An exposed tryptophan, flanked by charged and polar side chains on a β-strand, marks this site on the single-stranded DNA-binding protein from Actinomycetes. All structures and binding outcomes described here are computational predictions, not experimental measurements.

Target sequence: MTDLITLTGLVATTPRHITTSEGLAITSFRLASSQRRYDRVQQRWIDGDTNWYTVSAFRNLAQNAATSVSKGDRVILTGRVRIRDWENTDRSGTTVEVEAESVGHDLTWGTAVYTRTTTTLSTDDSQWVPVDEPETQHESENSSAA

Starting 69-residue minibinder: ELNLEELKKAVREDDNTKIADLLSKKFPGKDFDWSVMKVRNIYILIVYVYDPDKDEPNVYIYEFKEKNQ

Here is the predicted structure of the unmutated complex.
């Protein structure tokens, strides 16, 4: 069982959407969660640290997020968090991953229009073909990411 | 420069230090972040590589099976 987390934050990168060779839809983006706090002396909000997360969504959520979420959007999401520590040569770091279970727009910052999608199997013949980058090789070129 | 078989092995073994070493060799001098997910029998490696001259990172997505079938 993994840890569950609820996050709010800014979508800091253009969500990238791909479909694997076996048909798994994936959408990934970086989330910046600012740790703002209220300063009672100055009676205003001040910035704190920013926590960074790599968010990934799969299947129907990936498809809906790819069409609904853009860089610069404010979102609320719930998902499974995994923290990976690493160290090499003279660098060390922590990678924080979130496998999203749900993603929505944070209405504190704006409005949204909801459109219900139907998850039927009638879309398996794909009237559209995903536009993958020309190469799906593991040594992909710059900026040609899916 | 990147040995894909070494990368696959490091991902399958969840060897984060080796993954970081291999990515550092592939993208020398650049900041990067990555994520590894396993969905059923498939590993997905997502790598974000930052370039100070660009306002968006380059994103690389690798998929490979957990083991040969």
């Amino acid at each position: 069982m993994t840890d569950l987390i609820t996050l709010t934050g800014l979508v800091a990168t253009t969500p990238r959407h791909i479909t694997t060779s076996e048909g798994l839809a994936i959408t990934s983006f970086r989330l910046a969660s600012s740790q703002r706090r209220y300063d009672r002396v100055q009676q205003r909000w001040i910035d704190g640290d920013t926590n960074w997360y790599t968010v990934s969504a799969f299947r129907n959520l990936a498809q809906n997020a790819a069409t609904s979420v853009s860089k610069g959007d404010r979102v609320i999401l719930t998902g499974r968090v995994r923290i990976r520590d690493w160290e090499n040569t003279d660098r060390s770091g922590t990678t924080v991953e979130v496998e999203a279970e749900s993603v929505g727009h944070d209405l504190t910052w704006g409005t949204a229009v909801y459109t219900r999608t139907t998850t039927t199997l009638s879309t398996d013949d794909s009237q559209w073909v995903p536009v993958d980058e020309p190469e799906t090789q593991h040594e992909s070129e710059n900026s040609s990411a899916a | 420069e990147l040995n894909l078989e070494e990368l696959k092995k490091a991902v399958r073994e969840d060897d984060n230090t080796k993954i970081a070493d291999l990515l550092s060799k592939k993208f020398p001098g650049k900041d990067f972040d990555w994520s590894v997910m396993k969905v059923r029998n498939i590993y997905i490696l997502i790598v974000y590589v930052y370039d100070p001259d660009k306002d968006e990172p380059n994103v690389y997505i690798y998929e490979f099976k957990e083991k040969n079938q």

In the starting model, the binder's second helix lay against that tryptophan, the target's Trp86, while its three strands and their loops spread across the neighbouring target strands. Each round changed the working design, the best so far, and was compared with it. Changed residues always belong to the binder.

## Round 1: positions 17, 20, 42 and 48

This round put glutamate in place of Thr17, threonine in place of Ala20, phenylalanine in place of Ile42 and methionine in place of Tyr48. Thr17 had hydrogen-bonded to the target's Glu87 backbone, Ala20 had met Trp86 and Asn88, and Ile42 had touched Glu22. Tyr48 had hydrogen-bonded to the target's Ser28 and Phe29.

The variant ranked far worse. Glu17 and Met48 lost the hydrogen bonds, while Thr20 and Phe42 stayed in contact. Methionine lacks tyrosine's hydroxyl, a plausible cost, though no change was isolated.

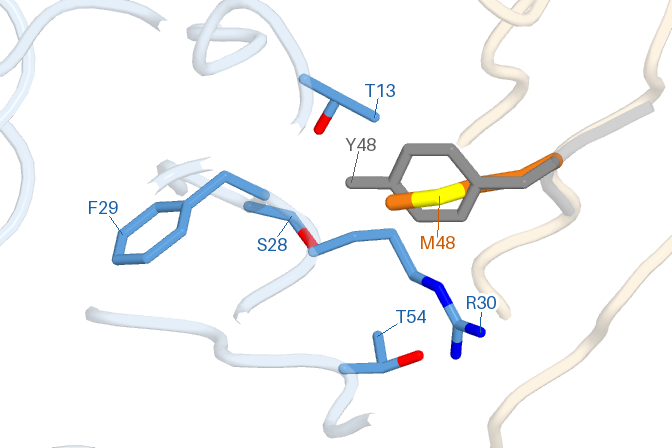
Methionine (orange) in place of Tyr48 (gray), with the target's Ser28, Phe29 and Arg30 (blue). Throughout, dashed lines are the polar contacts of just the one model drawn; the description keeps to bonds found in a majority of the models.

## Round 2: positions 44 and 65

Aspartate went in place of Ile44, which had rested on the target's Ile26, and leucine in place of Lys65, which had formed a salt bridge with Glu22.

Predicted binding was far weaker, and the model could not place the binder reliably. A charge facing the target's nonpolar Ile26 may have been costly, as may the removal of the salt bridge.

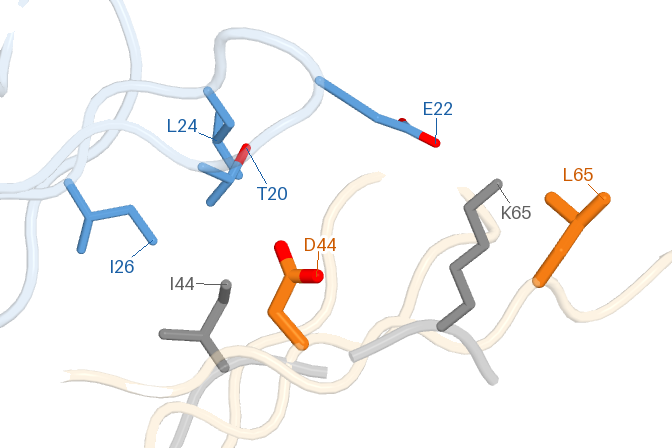
Aspartate in place of Ile44 and leucine in place of Lys65, near the target's Glu22 and Ile26.

## Round 3: positions 44 and 55

Glutamine was tried in place of Ile44, the partner of the target's Ile26, with leucine in place of Asp55, whose backbone had hydrogen-bonded to Lys71.

This was a far poorer predicted binder, again without a dependable placement. Both rounds with a polar residue at 44 had fared badly, suggesting a need for hydrophobic contact, although each included another change.

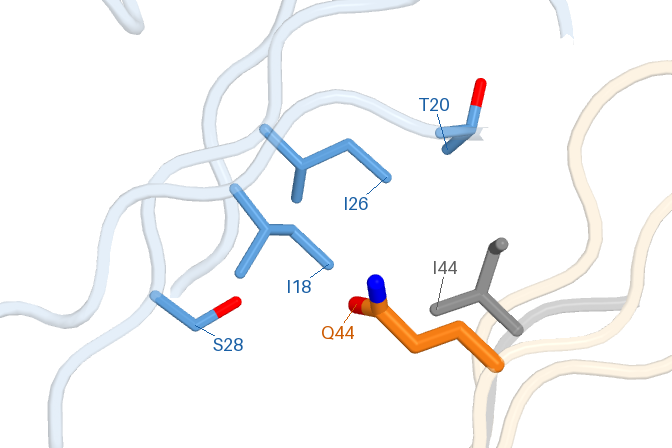
Glutamine in place of Ile44, near the target's Ile18 and Ile26.

## Round 4: position 56

The only change was aspartate in place of Glu56, which had hydrogen-bonded to the target's Thr14 and formed a salt bridge with Lys71.

The variant ranked about the same and was not kept. Asp56 preserved both interactions, so the shorter acid apparently reached far enough.

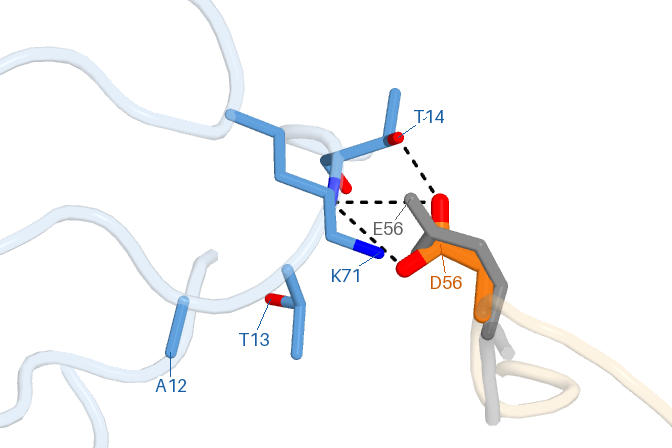
Aspartate in place of Glu56, beside the target's Thr14 and Lys71.

## Round 5: position 37

Phenylalanine went in place of Met37, which had lain against the target's Ser56 and Phe58.

Predicted binding was essentially unchanged, and methionine stayed. The ring extended the contact to the target's Glu97, Val98 and Glu99, but the binder's Ser35 lost its hydrogen bond to Glu97. Gain and loss may have cancelled.

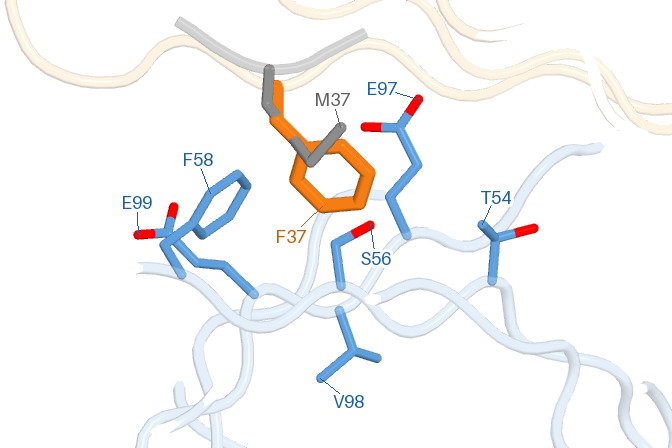
Phenylalanine in place of Met37, near the target's Ser56, Phe58 and Glu97.

## Round 6: position 56

Tyrosine was tested in place of Glu56, the acid that engaged the target's Thr14 and Lys71.

The design came out far behind in the prediction. Tyr56 left both partners for the target's Arg16, and the binder moved on the surface. Since aspartate had been tolerated, this pocket probably favored a carboxylate, which can both accept hydrogen bonds and pair with lysine.

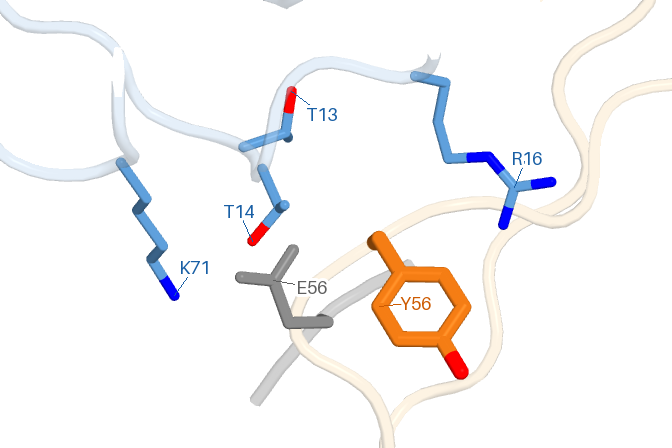
Tyrosine in place of Glu56, with the target's Thr14, Arg16 and Lys71.

## Round 7: positions 20 and 44

This round put glycine in place of Ala20, which had contacted the target's Trp86 and Asn88, and lysine in place of Ile44, which had covered Ile26.

The variant ranked worse. Gly20 only grazed Trp86, Lys44 met the target's Thr20 instead of Ile26, and the binder settled differently. The earlier results at 44 made lysine the likelier cause.

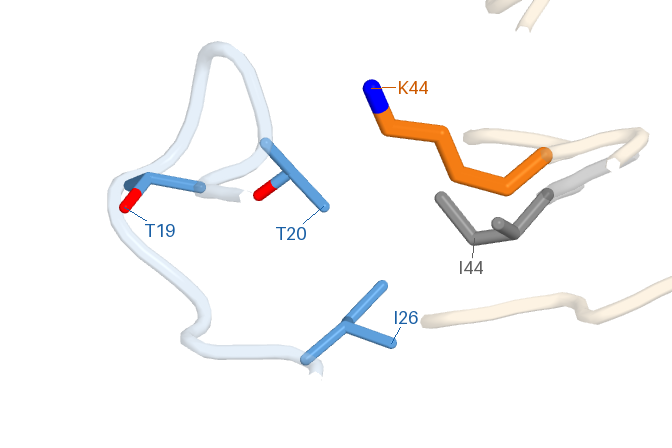
Lysine in place of Ile44, near the target's Thr20 and Ile26.

## Round 8: position 4

Asparagine went in place of Leu4, a first-helix residue with no consistent target contact.

The prediction came out about level, and leucine stayed. Asn4 also found no lasting partner, which probably explains the indifference.

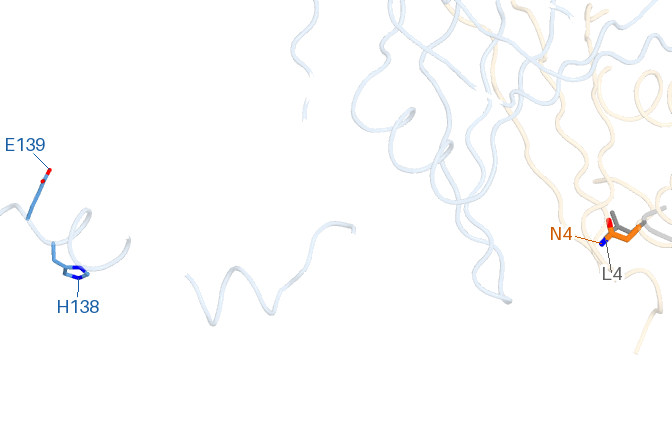
Asparagine in place of Leu4, with the target's His138 and Glu139.

## Round 9: position 40

Aspartate was tried in place of Arg40, a loop residue that had no stable partner on the target.

Predicted binding was stronger, and this became the working design. Asp40 formed a salt bridge with the target's Arg59. Reversing the charge probably turned an unfavorable neighbour into an attractive one.

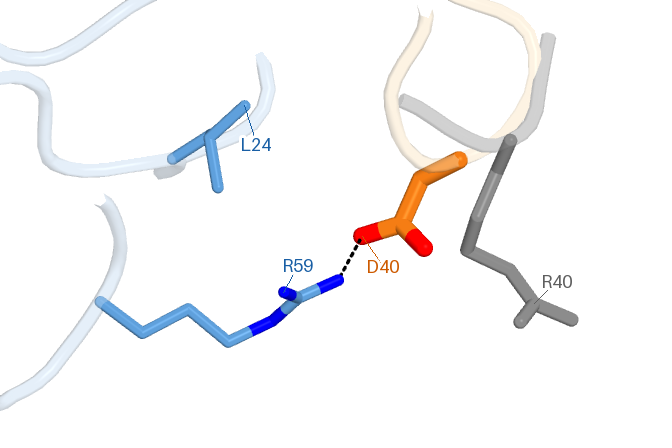
Aspartate in place of Arg40, near the target's Leu24 and Arg59.

## Round 10: positions 56 and 63

Aspartate in place of Glu56, the partner of the target's Thr14 and Lys71, was combined with serine in place of Glu63, which had touched Thr20 and hydrogen-bonded to the Ser21 backbone.

The pair ranked better and was carried forward. Asp56 kept its polar interactions, while Ser63 retained only the Thr20 contact. Aspartate alone had been neutral earlier, pointing to serine or the combination. Removing an acid near the target's Glu22 may have helped, but the contacts offered no clear explanation.

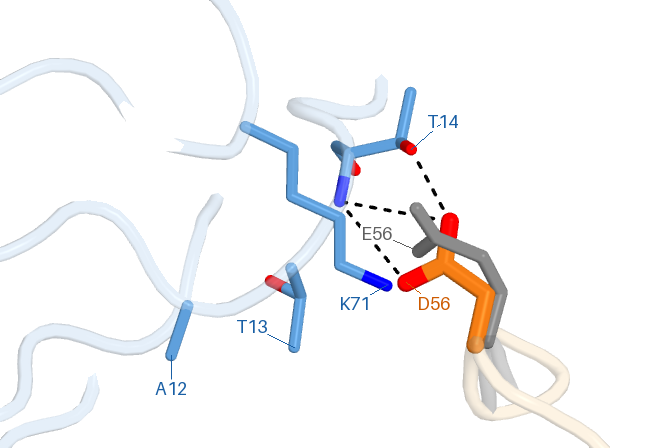
Aspartate in place of Glu56, with the target's Thr13, Thr14 and Lys71.

## Round 11: position 17

Aspartate went in place of Thr17, which had hydrogen-bonded to the target's Glu87 backbone and touched Asn88.

The variant was neither a better nor a poorer predicted binder and was set aside. Asp17 kept the hydrogen bond, which the longer glutamate had lost, suggesting that a short polar side chain suited this position.

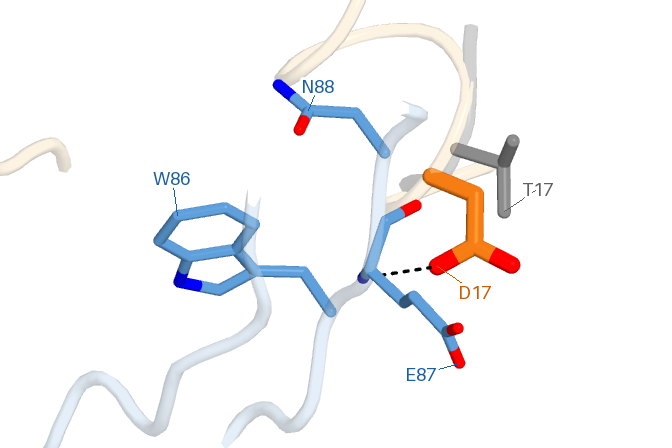
Aspartate in place of Thr17, beside the target's Glu87 and Asn88.

## Round 12: positions 24 and 37

This round put methionine in place of Ser24, by now only brushing the target's Asn88 and Arg91, and glutamine in place of Met37, which had contacted Ser56, Phe58 and Glu99.

The ranking held about steady, and neither change was kept. Met24 reached the target's Asp90 and Arg91, while Gln37 retained only Phe58. Either both positions were tolerant or the effects offset each other.

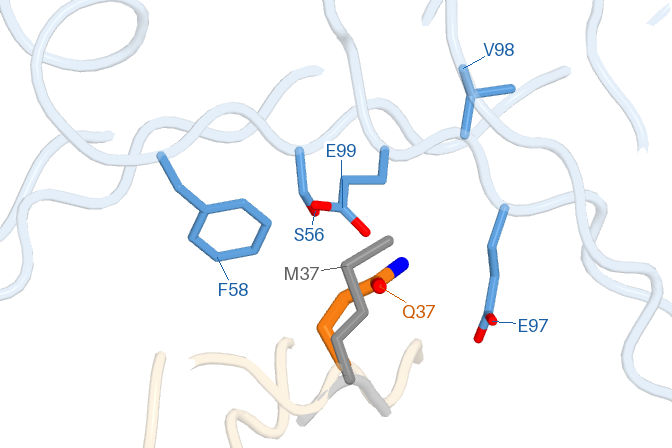
Glutamine in place of Met37, near the target's Ser56, Phe58 and Glu99.

## Round 13: positions 33, 48, 63 and 65

The changes were glutamate in place of Asp33, serine in place of Tyr48, glycine in place of Ser63 and leucine in place of Lys65. Asp33 had paired with the target's Arg30, and Tyr48 had bonded to Ser28 and Phe29. Ser63 and Lys65 had touched the target's Thr20 and Glu22, respectively.

Predicted binding was far weaker. Glu33 and Leu65 kept their partners, but Ser48 and Gly63 lost theirs. Serine's hydroxyl lacks tyrosine's reach, making position 48 a likely, though unproven, cause.

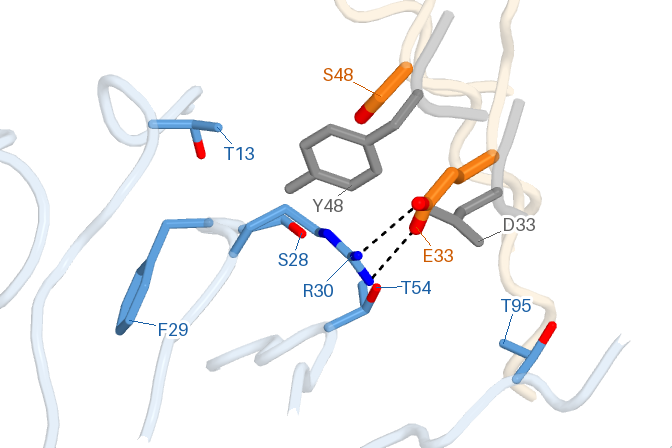
Serine in place of Tyr48 and glutamate in place of Asp33, near the target's Ser28, Phe29 and Arg30.

## Round 14: position 24

Aspartate was tested in place of Ser24, at the fringe of the target's Asn88 and Arg91.

The variant ranked about the same, so serine remained. Asp24 gained a hydrogen bond to Asn88 and a salt bridge with Arg91, but sat close to the target's Asp90, where repulsion may have erased the benefit.

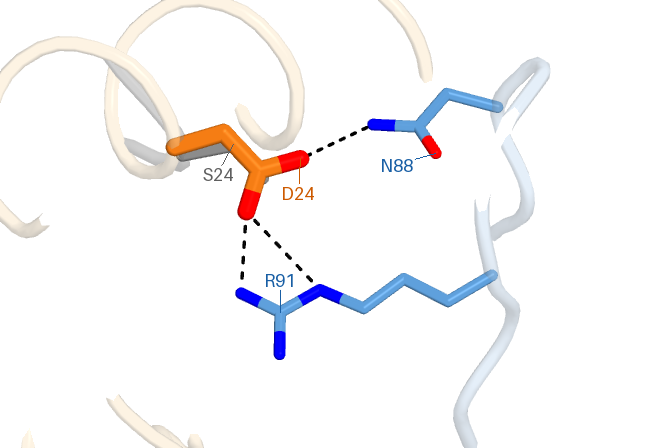
Aspartate in place of Ser24, beside the target's Asn88 and Arg91.

## Round 15: positions 35 and 42

Arginine went in place of Ser35, which had hydrogen-bonded to the target's Glu97, and tryptophan in place of Ile42, which had rested on Glu22 and Leu24.

This design came out far behind in the prediction. Arg35 formed a salt bridge with Glu97 and new hydrogen bonds, yet the binder's Val36 lost its backbone bonds to the target's Arg84 and Glu97. Trp42 kept only Glu22. Added bulk at either position may have pried the strands apart.

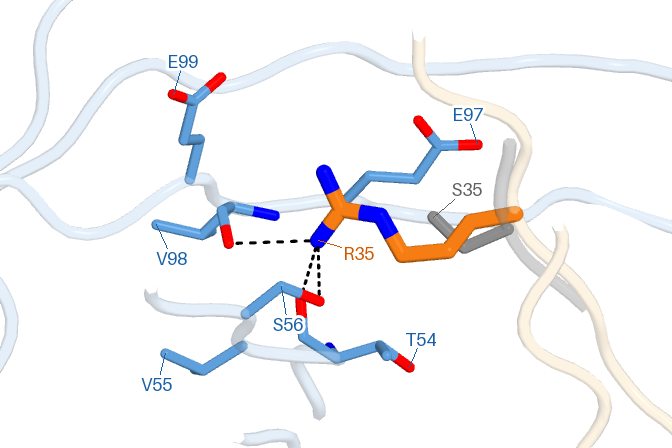
Arginine in place of Ser35, among the target's Thr54, Ser56, Glu97 and Val98.

## Round 16: positions 17, 20, 34 and 41

This round put asparagine in place of Thr17, glycine in place of Ala20, phenylalanine in place of Trp34 and glycine in place of Asn41. Thr17 had bonded to the target's Glu87 backbone, Ala20 had touched Trp86, and Trp34 had lain against Arg84 and Trp86. Asn41 had no regular partner.

The result was a better predicted binder and became the working design. Asn17 and Phe34 preserved those interactions, Gly20 only skimmed Trp86, and Gly41 stayed free. Smaller side chains may have eased the fit around Trp86, or glycine may have suited the loop, but no single change could be credited.

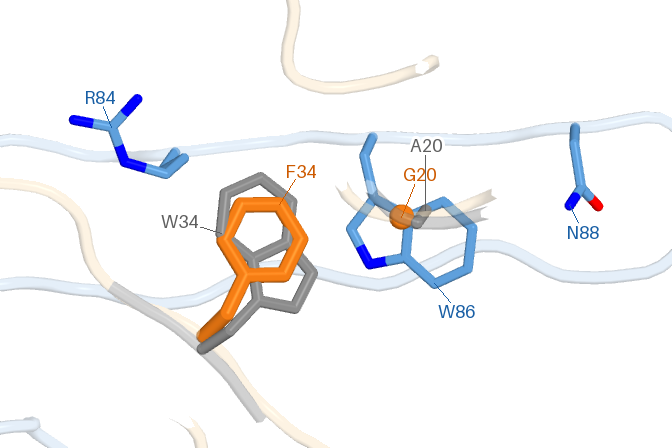
Phenylalanine in place of Trp34 and glycine in place of Ala20, near the target's Arg84, Trp86 and Asn88.

## Round 17: positions 24 and 30

Aspartate in place of Ser24, which lightly touched the target's Trp86, Asn88 and Arg91, was paired with tyrosine in place of Lys30, whose backbone had bonded to Arg91.

Predicted binding hardly moved, and both were dropped. Asp24 again engaged Asn88 and Arg91 at the price of approaching the target's Asp90. Tyr30 kept the backbone bond, which presumably needed no particular side chain.

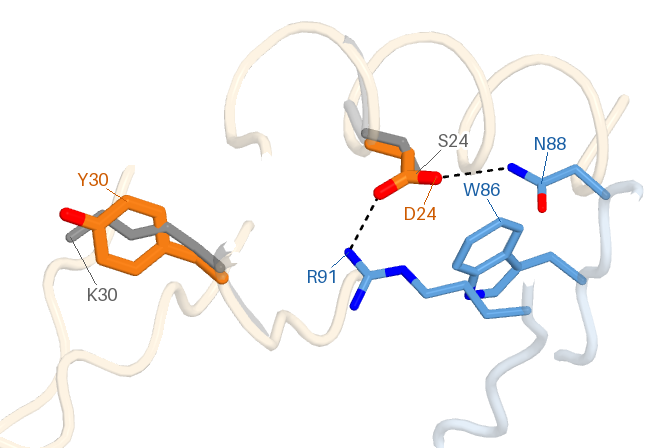
Aspartate in place of Ser24 and tyrosine in place of Lys30, near the target's Asn88 and Arg91.

## Round 18: positions 14, 16, 24 and 37

The changes were valine in place of Asp14, tyrosine in place of Asn16, proline in place of Ser24 and phenylalanine in place of Met37. Asp14 had formed salt bridges with the target's Arg82 and Arg84, and Asn16 had bonded to Arg84. Ser24 had been peripheral, while Met37 had contacted the target's Ser56, Phe58 and Glu99.

The variant ranked worse. Val14 lost the salt bridges, Tyr16 bonded to the target's Glu97 instead, Pro24 stayed marginal and Phe37 lost Glu99. Phenylalanine had been neutral earlier, so the missing charge or a proline in the helix seemed likelier causes.

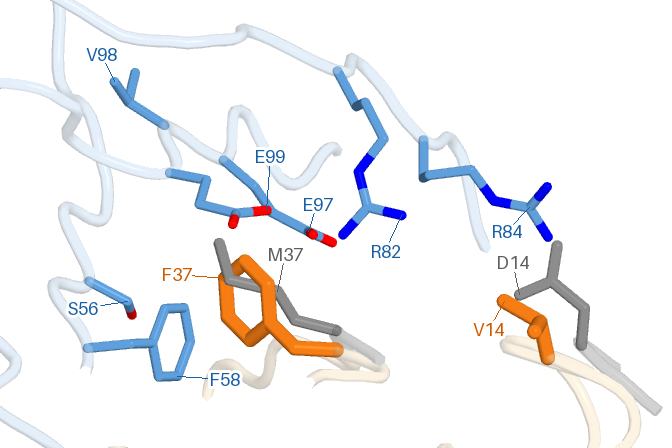
Phenylalanine in place of Met37 and valine in place of Asp14, with the target's Phe58, Arg82 and Arg84.

## The final design

The best design was that of round 16, carrying Asn17, Gly20, Phe34, Asp40, Gly41, Asp56 and Ser63. It ranked far better than the start, with a confidently predicted interface.

Final sequence: ELNLEELKKAVREDDNNKIGDLLSKKFPGKDFDFSVMKVDGIYILIVYVYDPDKDDPNVYIYSFKEKNQ

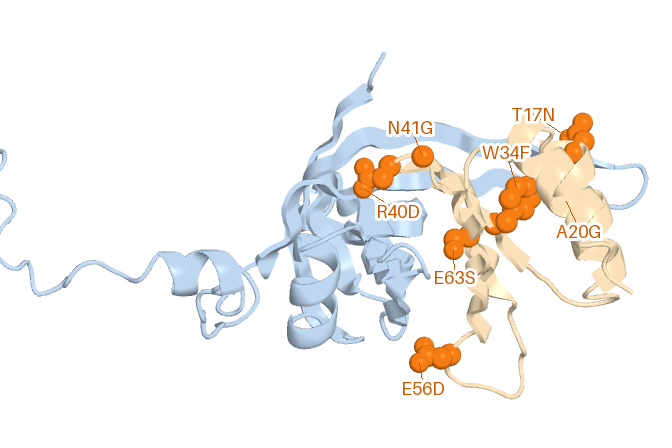
The final complex, with the target pale blue, the binder pale orange and side chains that differ from the start as orange spheres.

## What the target wants

The predictions favored acids facing the target's basic residues: binder position 40 at Arg59, 56 at Lys71 and Thr14, 14 at Arg82 and Arg84, and 33 at Arg30. The evidence was cleanest at 40 and 56, where single changes were tested.

Along the binder's strands, they favored Tyr48 reaching the target's Ser28 and Phe29, hydrophobic Ile44 over Ile26, and an aromatic residue at 34 against Arg84 and Trp86. Modest side chains at 35 and 42 accompanied intact backbone bonding by the binder's Val36. Short polar residues suited 17 and 63, while 4, 24, 30 and 37 appeared tolerant.

The predictions argued against tyrosine at 56 and, from combined changes, against polar residues at 44, loss of Tyr48 or Asp14, and bulk at 35 or 42. A new salt bridge brought no predicted gain when it came with a nearby like charge or lost backbone bonds.